The target was the protein component of ribonuclease P from a Hydrogenedentes bacterium, part of the enzyme that trims precursor transfer RNAs. The site combined a helix and a nonpolar patch of sheet, bordered by arginines and lysines.

Target sequence: MSLLMAGQNAFPPCEHLTKRAEYLHVYEHGRKWVGRQFIFYLVRDEGVDRRFGVAVTRKVGNAVVRNRVKRYIREAYRHHRHRLDTGIVMVIVARPYAAQLTCAESHDAIGGLFESGGVLSE

Starting minibinder, 65 residues: EYNDWDEMVFEDFGDLVVMLLIKKDGDEIRAKVFSMEILSEDRVKEIESILRKEGYTEIEFRFSQ

Computed backbone of the complex, before any changes:
Amino acid sequence: MSLLMAGQNAFPPCEHLTKRAEYLHVYEHGRKWVGRQFIFYLVRDEGVDRRFGVAVTRKVGNAVVRNRVKRYIREAYRHHRHRLDTGIVMVIVARPYAAQLTCAESHDAIGGLFESGGVLSE
Amino acid sequence: EYNDWDEMVFEDFGDLVVMLLIKKDGDEIRAKVFSMEILSEDRVKEIESILRKEGYTEIEFRFSQ
Repeated sequence: MSLLMAGQNAFPPCEHLTKRAEYLHVYEHGRKWVGRQFIFYLVRDEGVDRRFGVAVTRKVGNAVVRNRVKRYIREAYRHHRHRLDTGIVMVIVARPYAAQLTCAESHDAIGGLFESGGVLSE
Repeated sequence: EYNDWDEMVFEDFGDLVVMLLIKKDGDEIRAKVFSMEILSEDRVKEIESILRKEGYTEIEFRFSQ
């Protein structure tokens, strides 16, 4: 299976938002779509392919819960990645209620936000 | 300034989610609060009070709208 050719995750490092200034830029200059469980922030930037950052709010829970929620968000990104526009920089922020979702529910909620933000092609 | 800040975190206040940059400097825990929306003076005071109870010793607000 081609996803295993490099032994790397399907979320390549070049797509990761790694700097606080990048998160701040998306937060300050982007548009947002607010759900009960997640908030989706988006900036369109013709200079990039796709960039994606993940954050959880402090009240989501302990380290185990926060890591599980982050995992679900990254999996949702990987699931939708083939349909995502280019020229986008995105952040998904988990709200405390996200801790109560199953993996499938998290994927659906995030997909709905991507749809609302108009970043999915078909 | 972002260069020497220690942490970035998002805080959910119900109707508002803000981004915080946090700098720990000895016994001081400084927070710079970024809000996409301009907040009323009453709301700023309310959020500041909540953050001080959580242990932040110096709080600064910045609005991006």

All structures and effects on binding came from computational prediction, and none was measured. Each mutant was built on the running best and compared with it. Throughout, the mutated residues belonged to the binder, and the partners they touched belonged to the target.

## Mutant 1

We begin with valine 17 to serine and serine 64 to glutamine. Val17 had rested on target Ile39 and made a backbone hydrogen bond to Tyr27, while Ser64 lay against Glu28.

Predicted affinity fell sharply, and no reliable bound arrangement emerged. A small polar serine may have covered Ile39 poorly, though either mutation could have been responsible.

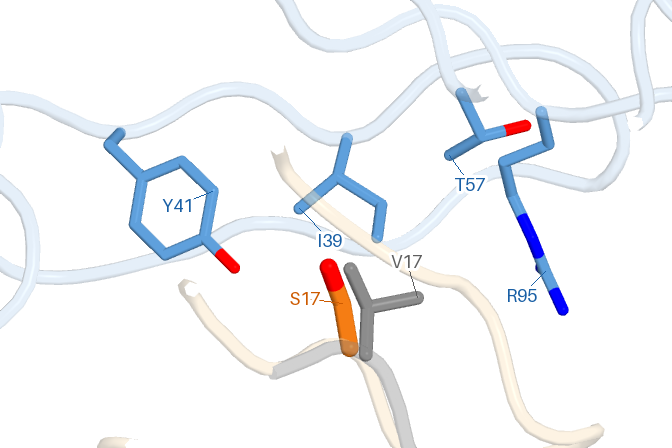
Valine 17 to serine, with the old side chain in gray, the new one in orange, and target Ile39, Tyr41, Thr57 and Arg95 in blue. Only one of the repeated predictions is pictured each time, with dashes for its possible hydrogen bonds; the description keeps to bonds found in a majority of the models.

## Mutant 2

Next came aspartate 6 to tyrosine and aspartate 12 to isoleucine. Asp6 had a backbone hydrogen bond to target Arg20. Asp12 sat against Thr57 and Pro96 and formed a salt bridge with Arg95.

This mutant scored below the running best. Tyr6 preserved the backbone bond, but Ile12 merely leaned on Thr57 and Arg95, and binder Gly14 lost its bond to Arg95. Removing the charge pair was a plausible cause.

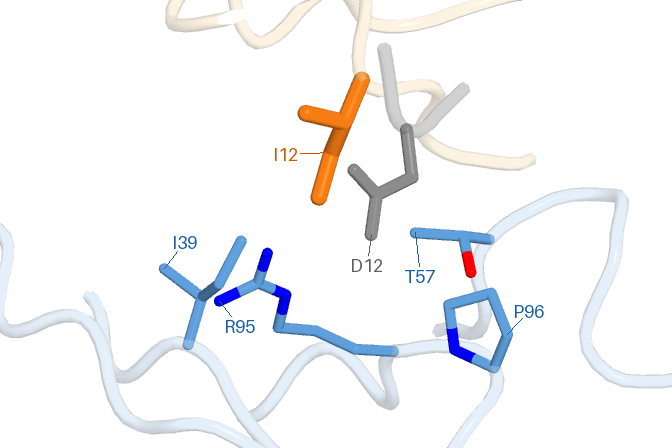
Aspartate 12 to isoleucine, near target Thr57, Arg95 and Pro96.

## Mutant 3

Aspartate 12 to asparagine, at Arg95's salt-bridge partner, was paired with arginine 62 to isoleucine, at a residue that grazed target Glu28.

Predicted affinity was much lower, with no trustworthy placement of the binder. Asparagine has nearly aspartate's shape without its charge, which suggested that the charge mattered, although losing Arg62 may have contributed.

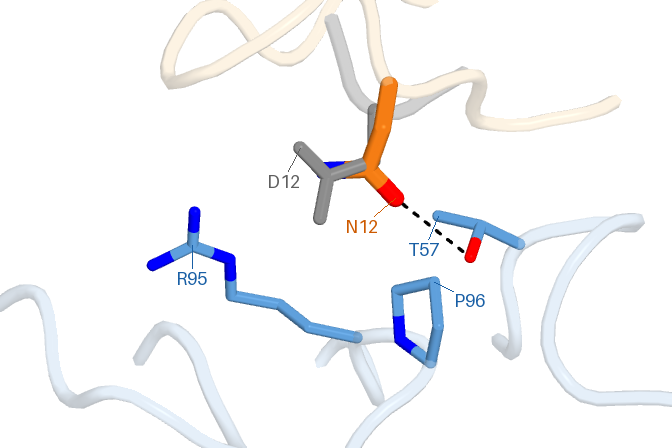
Aspartate 12 to asparagine, beside target Thr57, Arg95 and Pro96.

## Mutant 4

Here the mutations were glutamate 1 to glutamine and methionine 36 to glutamine. Glu1 had no lasting contact. Met36, in a loop, lay against target Tyr27, Lys32 and Tyr41, with a backbone bond to Tyr27.

Predicted affinity was higher, and this became the running best. Gln36 stayed on Tyr27 and added hydrogen bonds to its backbone and to Lys32, while binder Glu37 lost its salt bridge with Lys32. An amide may have suited this polar edge, but its effect was not separated from Gln1's.

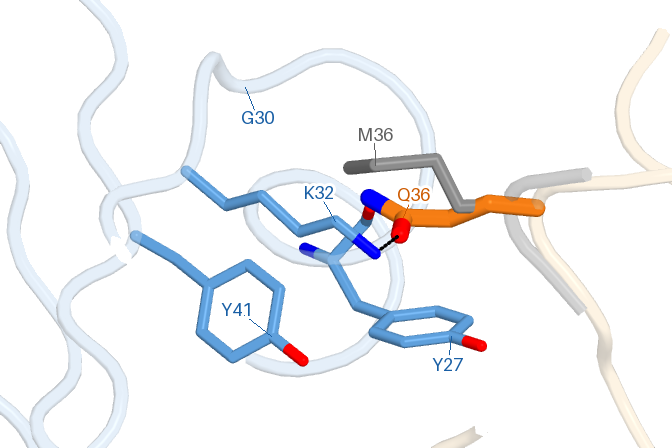
Methionine 36 to glutamine, among target Tyr27, Gly30, Lys32 and Tyr41.

## Mutant 5

The first strand received methionine 8 to phenylalanine and phenylalanine 10 to glutamate. Met8 had touched target Arg20 and Tyr23. Phe10 had nestled against Tyr27, Ala55 and Val93, its backbone bonded to that of Arg58.

The mutant scored far below the running best, and its position on the target was uncertain. Burying a charge on that nonpolar patch was probably costly, and the stiffer Phe8 may also have interfered.

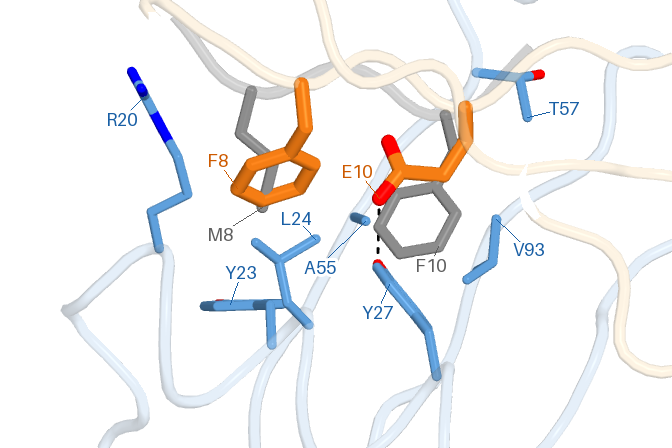
Methionine 8 to phenylalanine and phenylalanine 10 to glutamate, facing target Arg20, Tyr23, Tyr27, Ala55 and Val93.

## Mutant 6

Glutamate 11 to glutamine came with isoleucine 22 to methionine. Glu11 had formed a salt bridge with target Arg58, which Ile22 only brushed.

Predicted affinity was essentially unchanged, so neither was kept. Gln11 hardly reached Arg58, and Met22 had no regular partner. This salt bridge appeared dispensable.

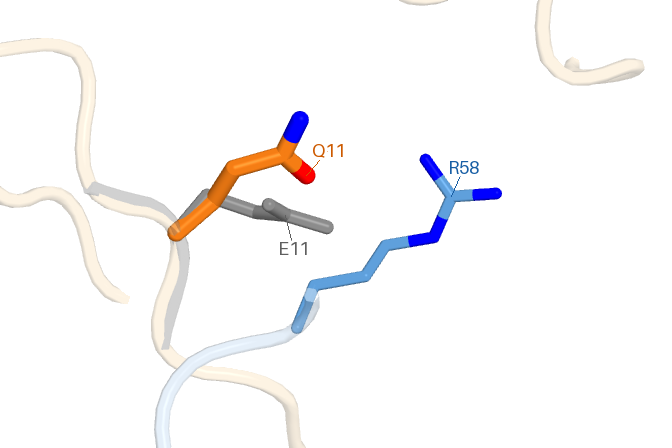
Glutamate 11 to glutamine, beside target Arg58.

## Mutant 7

Valine 18 to leucine accompanied glutamine 36 to methionine. Val18 had skimmed target Tyr27, while Gln36 hydrogen-bonded to Tyr27 and Lys32.

The mutant scored level with the running best and was set aside. Leu18 remained peripheral, and Met36 rested on Tyr27 and Glu28 without those bonds. That cast doubt on whether glutamine's hydrogen bonds explained the earlier gain.

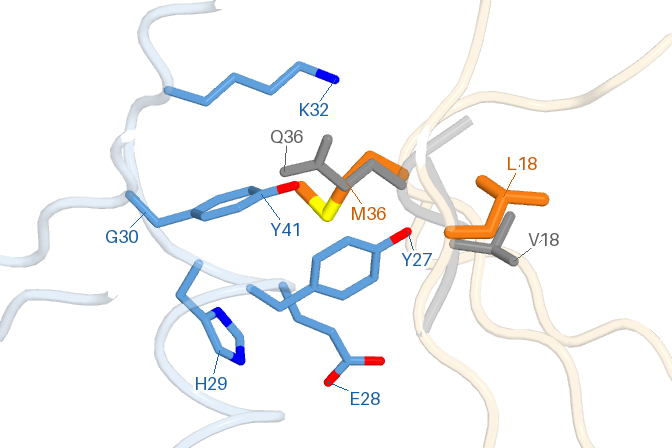
Valine 18 to leucine and glutamine 36 to methionine, around target Tyr27, Glu28 and Lys32.

## Mutant 8

Valine 9 to leucine and glutamate 11 to aspartate altered two residues lying against target Arg58, the second also through a salt bridge.

There was little difference in predicted affinity, and the running best stayed. Both new residues preserved those contacts, although binder Tyr56 lost its hydrogen bond to Arg58. The arginine's flexibility probably accommodated the altered lengths.

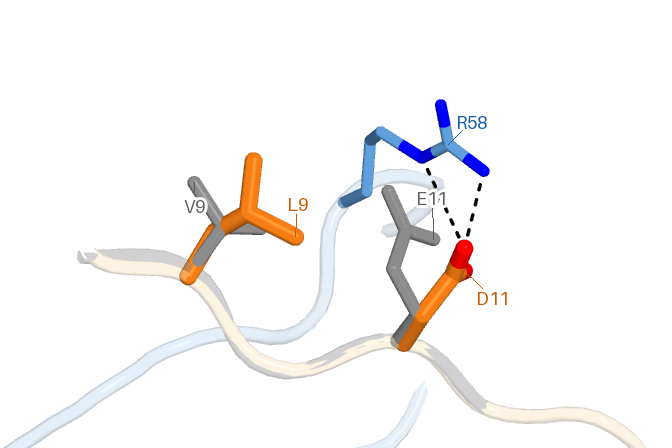
Valine 9 to leucine and glutamate 11 to aspartate, next to target Arg58.

## Mutant 9

Glutamate 11 to lysine reversed the charge facing target Arg58. Alongside it, phenylalanine 34 to valine changed a residue that covered Leu24 and bonded through its backbone to Tyr27.

Predicted affinity was lower. Lys11 had no persistent contact, and binder Phe10 lost its backbone bond to Arg58. Val34 kept its bond and touched Leu24, Tyr27 and Glu28. Charge repulsion or the smaller side chain could have explained the decline.

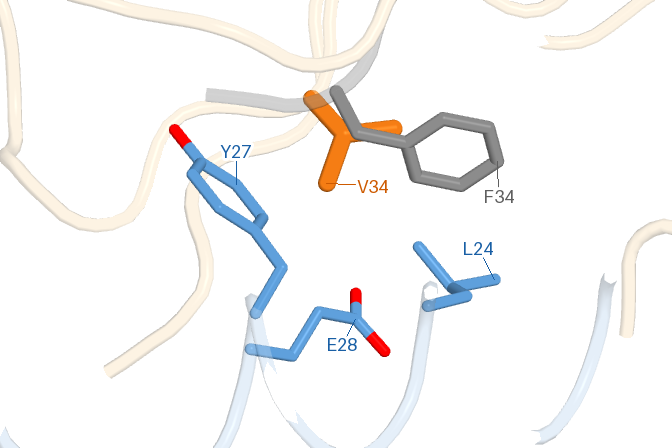
Phenylalanine 34 to valine, against target Leu24, Tyr27 and Glu28.

## Mutant 10

Tryptophan 5 to glutamate was combined with aspartate 12 to phenylalanine. Trp5 had only glanced off target Arg20, whereas Asp12 paired with Arg95.

The result scored far below the running best. Glu5 found no stable partner. Phe12 spread over Ile39, Thr57, Val93 and Arg95, while binder Phe10 and Glu11 lost their bonds to Arg58. The added nonpolar contact apparently could not make up for the missing charge pair, though Glu5 may have shared the blame.

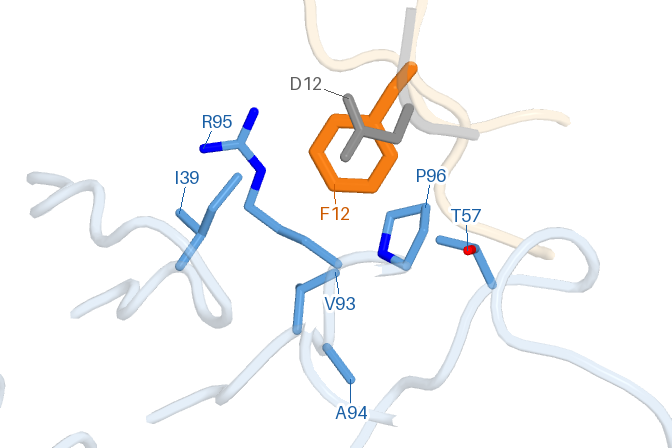
Aspartate 12 to phenylalanine, among target Ile39, Thr57, Val93 and Arg95.

## Mutant 11

Asparagine 3 to aspartate and glutamate 7 to tyrosine changed the fringe. Both old residues had brushed target Arg20, and Asn3 also Lys19 and Ala21.

Predicted affinity held steady, and neither mutation was retained. Both replacements only grazed Arg20, presumably too lightly to matter.

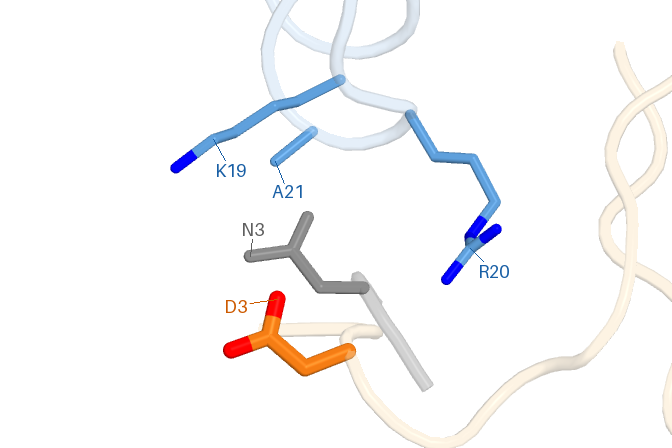
Asparagine 3 to aspartate, near target Lys19, Arg20 and Ala21.

## Mutant 12

Then came tyrosine 2 to aspartate and methionine 19 to proline. Tyr2 had leaned on target Leu24, and Met19 on Tyr23, Leu24 and Tyr27.

This pair scored on a par with the running best and was not adopted. Asp2 made a backbone bond to Arg20. Pro19 held on to Leu24 and Tyr27, and binder Met8 reached Leu24. Proline often disrupts strands, but here its compact ring seemed to cover the target helix adequately.

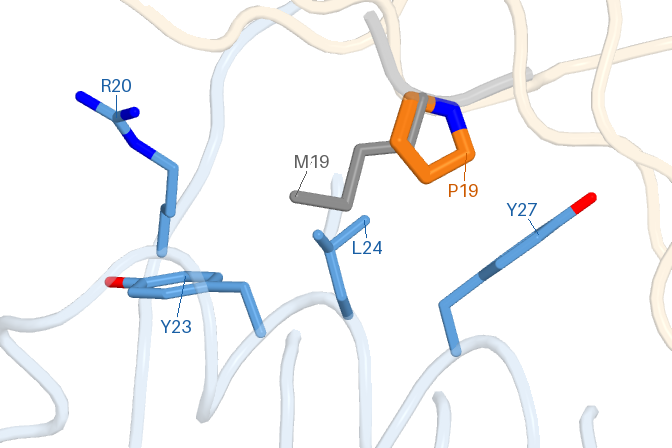
Methionine 19 to proline, facing target Tyr23, Leu24 and Tyr27.

## Mutant 13

Valine 18 to phenylalanine and phenylalanine 34 to tryptophan enlarged two strand residues. Val18 had scarcely met target Tyr27, while Phe34 covered Leu24 and bonded to Tyr27 through its backbone.

Predicted affinity dropped a long way. Phe18 stayed peripheral, and Trp34 retained the old contacts and added a hydrogen bond to Glu28, but binder Met19 left Tyr23. The contacts hardly explained such a loss, though crowding was possible.

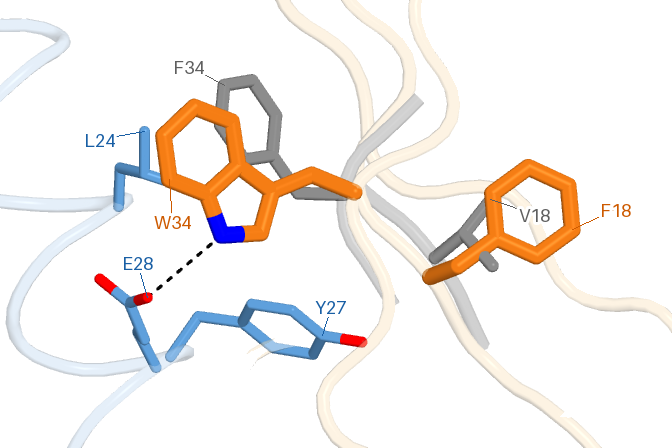
Valine 18 to phenylalanine and phenylalanine 34 to tryptophan, by target Leu24, Tyr27 and Glu28.

## Mutant 14

Aspartate 12 to tryptophan was joined by glutamine 36 to methionine. Asp12 had paired with target Arg95, and Gln36 had bonded to Tyr27 and Lys32.

The mutant scored far below the running best. Trp12 lay on Ile39 and Arg95 without a salt bridge, binder Gly14 lost its bond to Arg95, and Met36 rested on Tyr27 and Glu28. Because Met36 had been tolerated in mutant 7, losing the aspartate was the likelier cause.

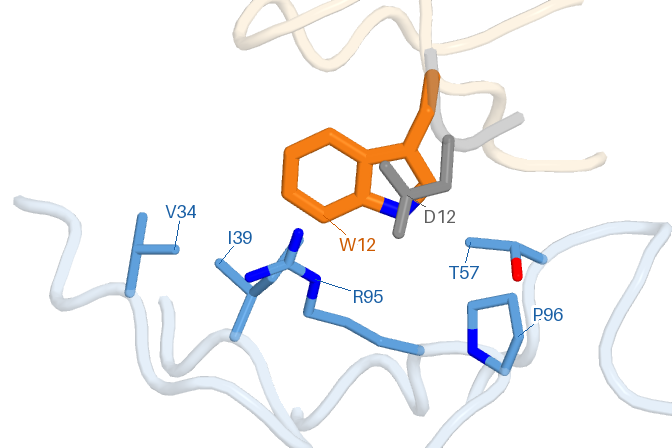
Aspartate 12 to tryptophan, near target Ile39, Thr57, Arg95 and Pro96.

## Mutant 15

Phenylalanine 10 to leucine and valine 17 to arginine both faced the target's sheet. Phe10 had contacted Tyr27, Ala55 and Val93, and Val17 had covered Ile39.

Predicted affinity was far lower, and no convincing complex emerged. Leucine may have underfilled the patch, or arginine may have been unwelcome on a nonpolar spot ringed by positive charge.

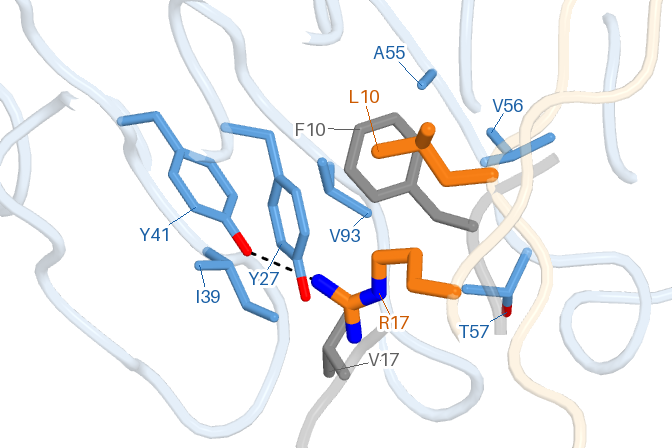
Phenylalanine 10 to leucine and valine 17 to arginine, over target Tyr27, Ile39, Ala55 and Val93.

## Mutant 16

Methionine 19 to phenylalanine came with phenylalanine 61 to tryptophan. Met19 had lain across target Tyr23, Leu24 and Tyr27, while Phe61 had no consistent contact.

The mutant scored above the running best and replaced it. Phe19 kept the same partners, although binder Phe10 lost its backbone bond to Arg58. A rigid ring may have fitted the helix more snugly than flexible methionine, or Trp61, still away from the target, may have helped the fold.

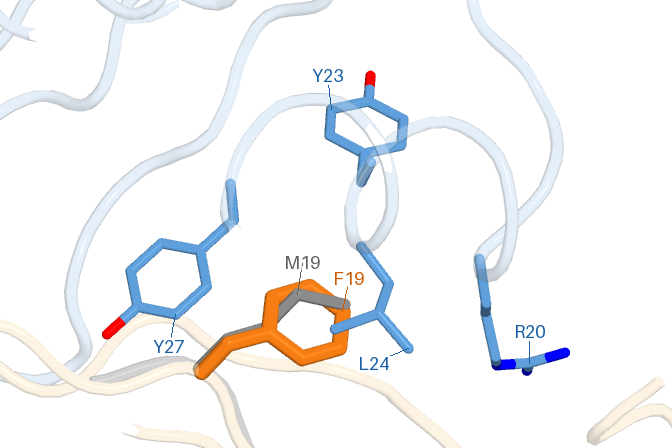
Methionine 19 to phenylalanine, against target Tyr23, Leu24 and Tyr27.

## Mutant 17

Valine 18 to leucine returned, now with glutamate 58 to serine. Val18 had skimmed target Tyr27, and binder Glu58 had no steady partner.

Predicted affinity barely moved, and the running best stood. Neither replacement engaged the target any further, which probably explained the indifference.

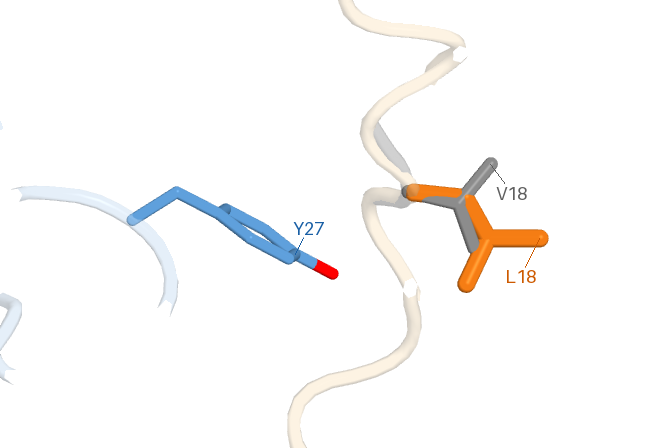
Valine 18 to leucine, beside target Tyr27.

## Mutant 18

Phenylalanine 19 to proline was paired with glutamine 36 to threonine. Phe19 had covered target Tyr23, Leu24 and Tyr27, while Gln36 bonded to Tyr27 and Lys32.

Predicted affinity was higher, making this the running best. Pro19 touched Leu24 and Tyr27, and Thr36 lay against Tyr27 and Glu28, keeping the backbone bond. Binder Met8 reached Leu24 and Glu37 regained its salt bridge with Lys32, while Phe10 and Val17 lost contacts with Tyr27. Smaller residues may have let the surfaces settle together, but neither mutation was tested alone.

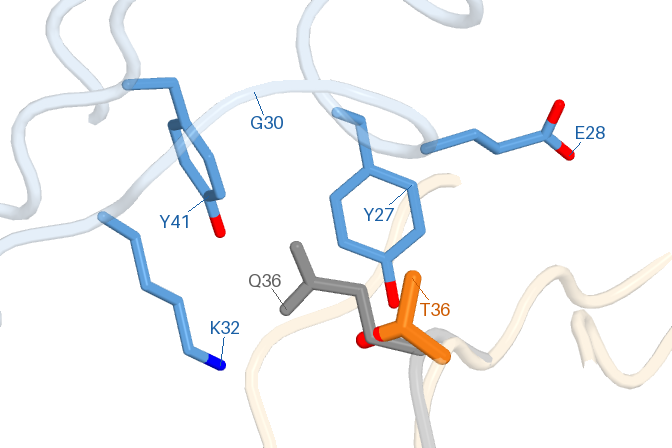
Glutamine 36 to threonine, near target Tyr27, Glu28 and Lys32.

## Mutant 19

Methionine 8 to leucine accompanied glutamate 11 to aspartate. Met8 had touched target Arg20, Tyr23 and Leu24, while Glu11 by now only brushed Thr57 and Arg58.

The mutant scored about even with the running best and was not kept. Leu8 preserved the contacts, Asp11 formed a salt bridge with Arg58, and binder Phe10 recovered its backbone bond there. Again, bonds to Arg58 seemed to add little.

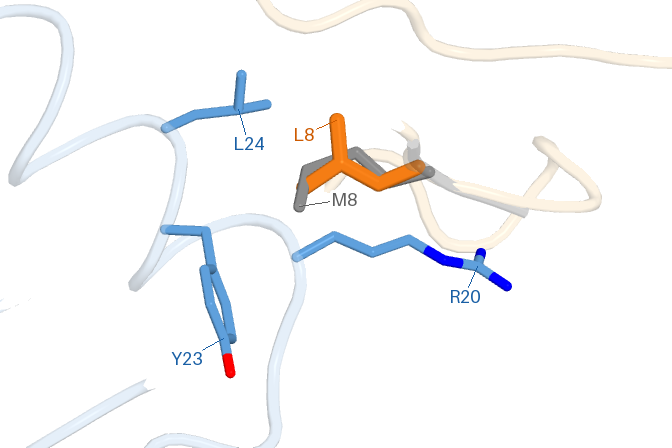
Methionine 8 to leucine, against target Arg20, Tyr23 and Leu24.

## The design and its target

Mutant 18 was the overall best, carrying Gln1, Pro19, Thr36 and Trp61. Its predicted affinity was far higher than the starting design's, and its interface was modelled with confidence.

Final sequence: QYNDWDEMVFEDFGDLVVPLLIKKDGDEIRAKVFSTEILSEDRVKEIESILRKEGYTEIEWRFSQ

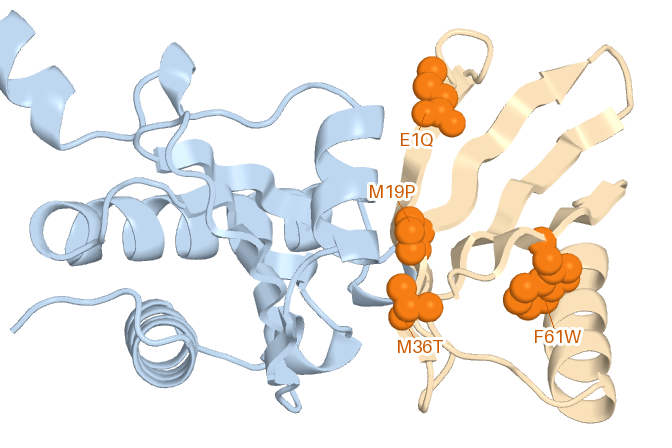
The final complex, with the target in pale blue, the binder in pale orange, and side chains that differ from the start as orange spheres.

The predictions most consistently favored aspartate at binder position 12, paired with target Arg95. Every mutant replacing it scored lower, though each carried a second mutation. They also favored keeping Phe10 over target Ala55 and Val93, and Val17 on Ile39.

Along the target helix bearing Tyr23, Leu24 and Tyr27, the predictions favored nonpolar cover from binder methionine or leucine at 8, proline or phenylalanine at 19, and phenylalanine at 34. Position 36 accepted several uncharged residues, with threonine in the best design, while bonds to target Arg58 appeared optional.

The changes to avoid, judging from these paired mutations, were removing the charge at 12, putting polar or charged residues at 10 or 17, reversing the charge at 11, and shrinking or enlarging Phe34.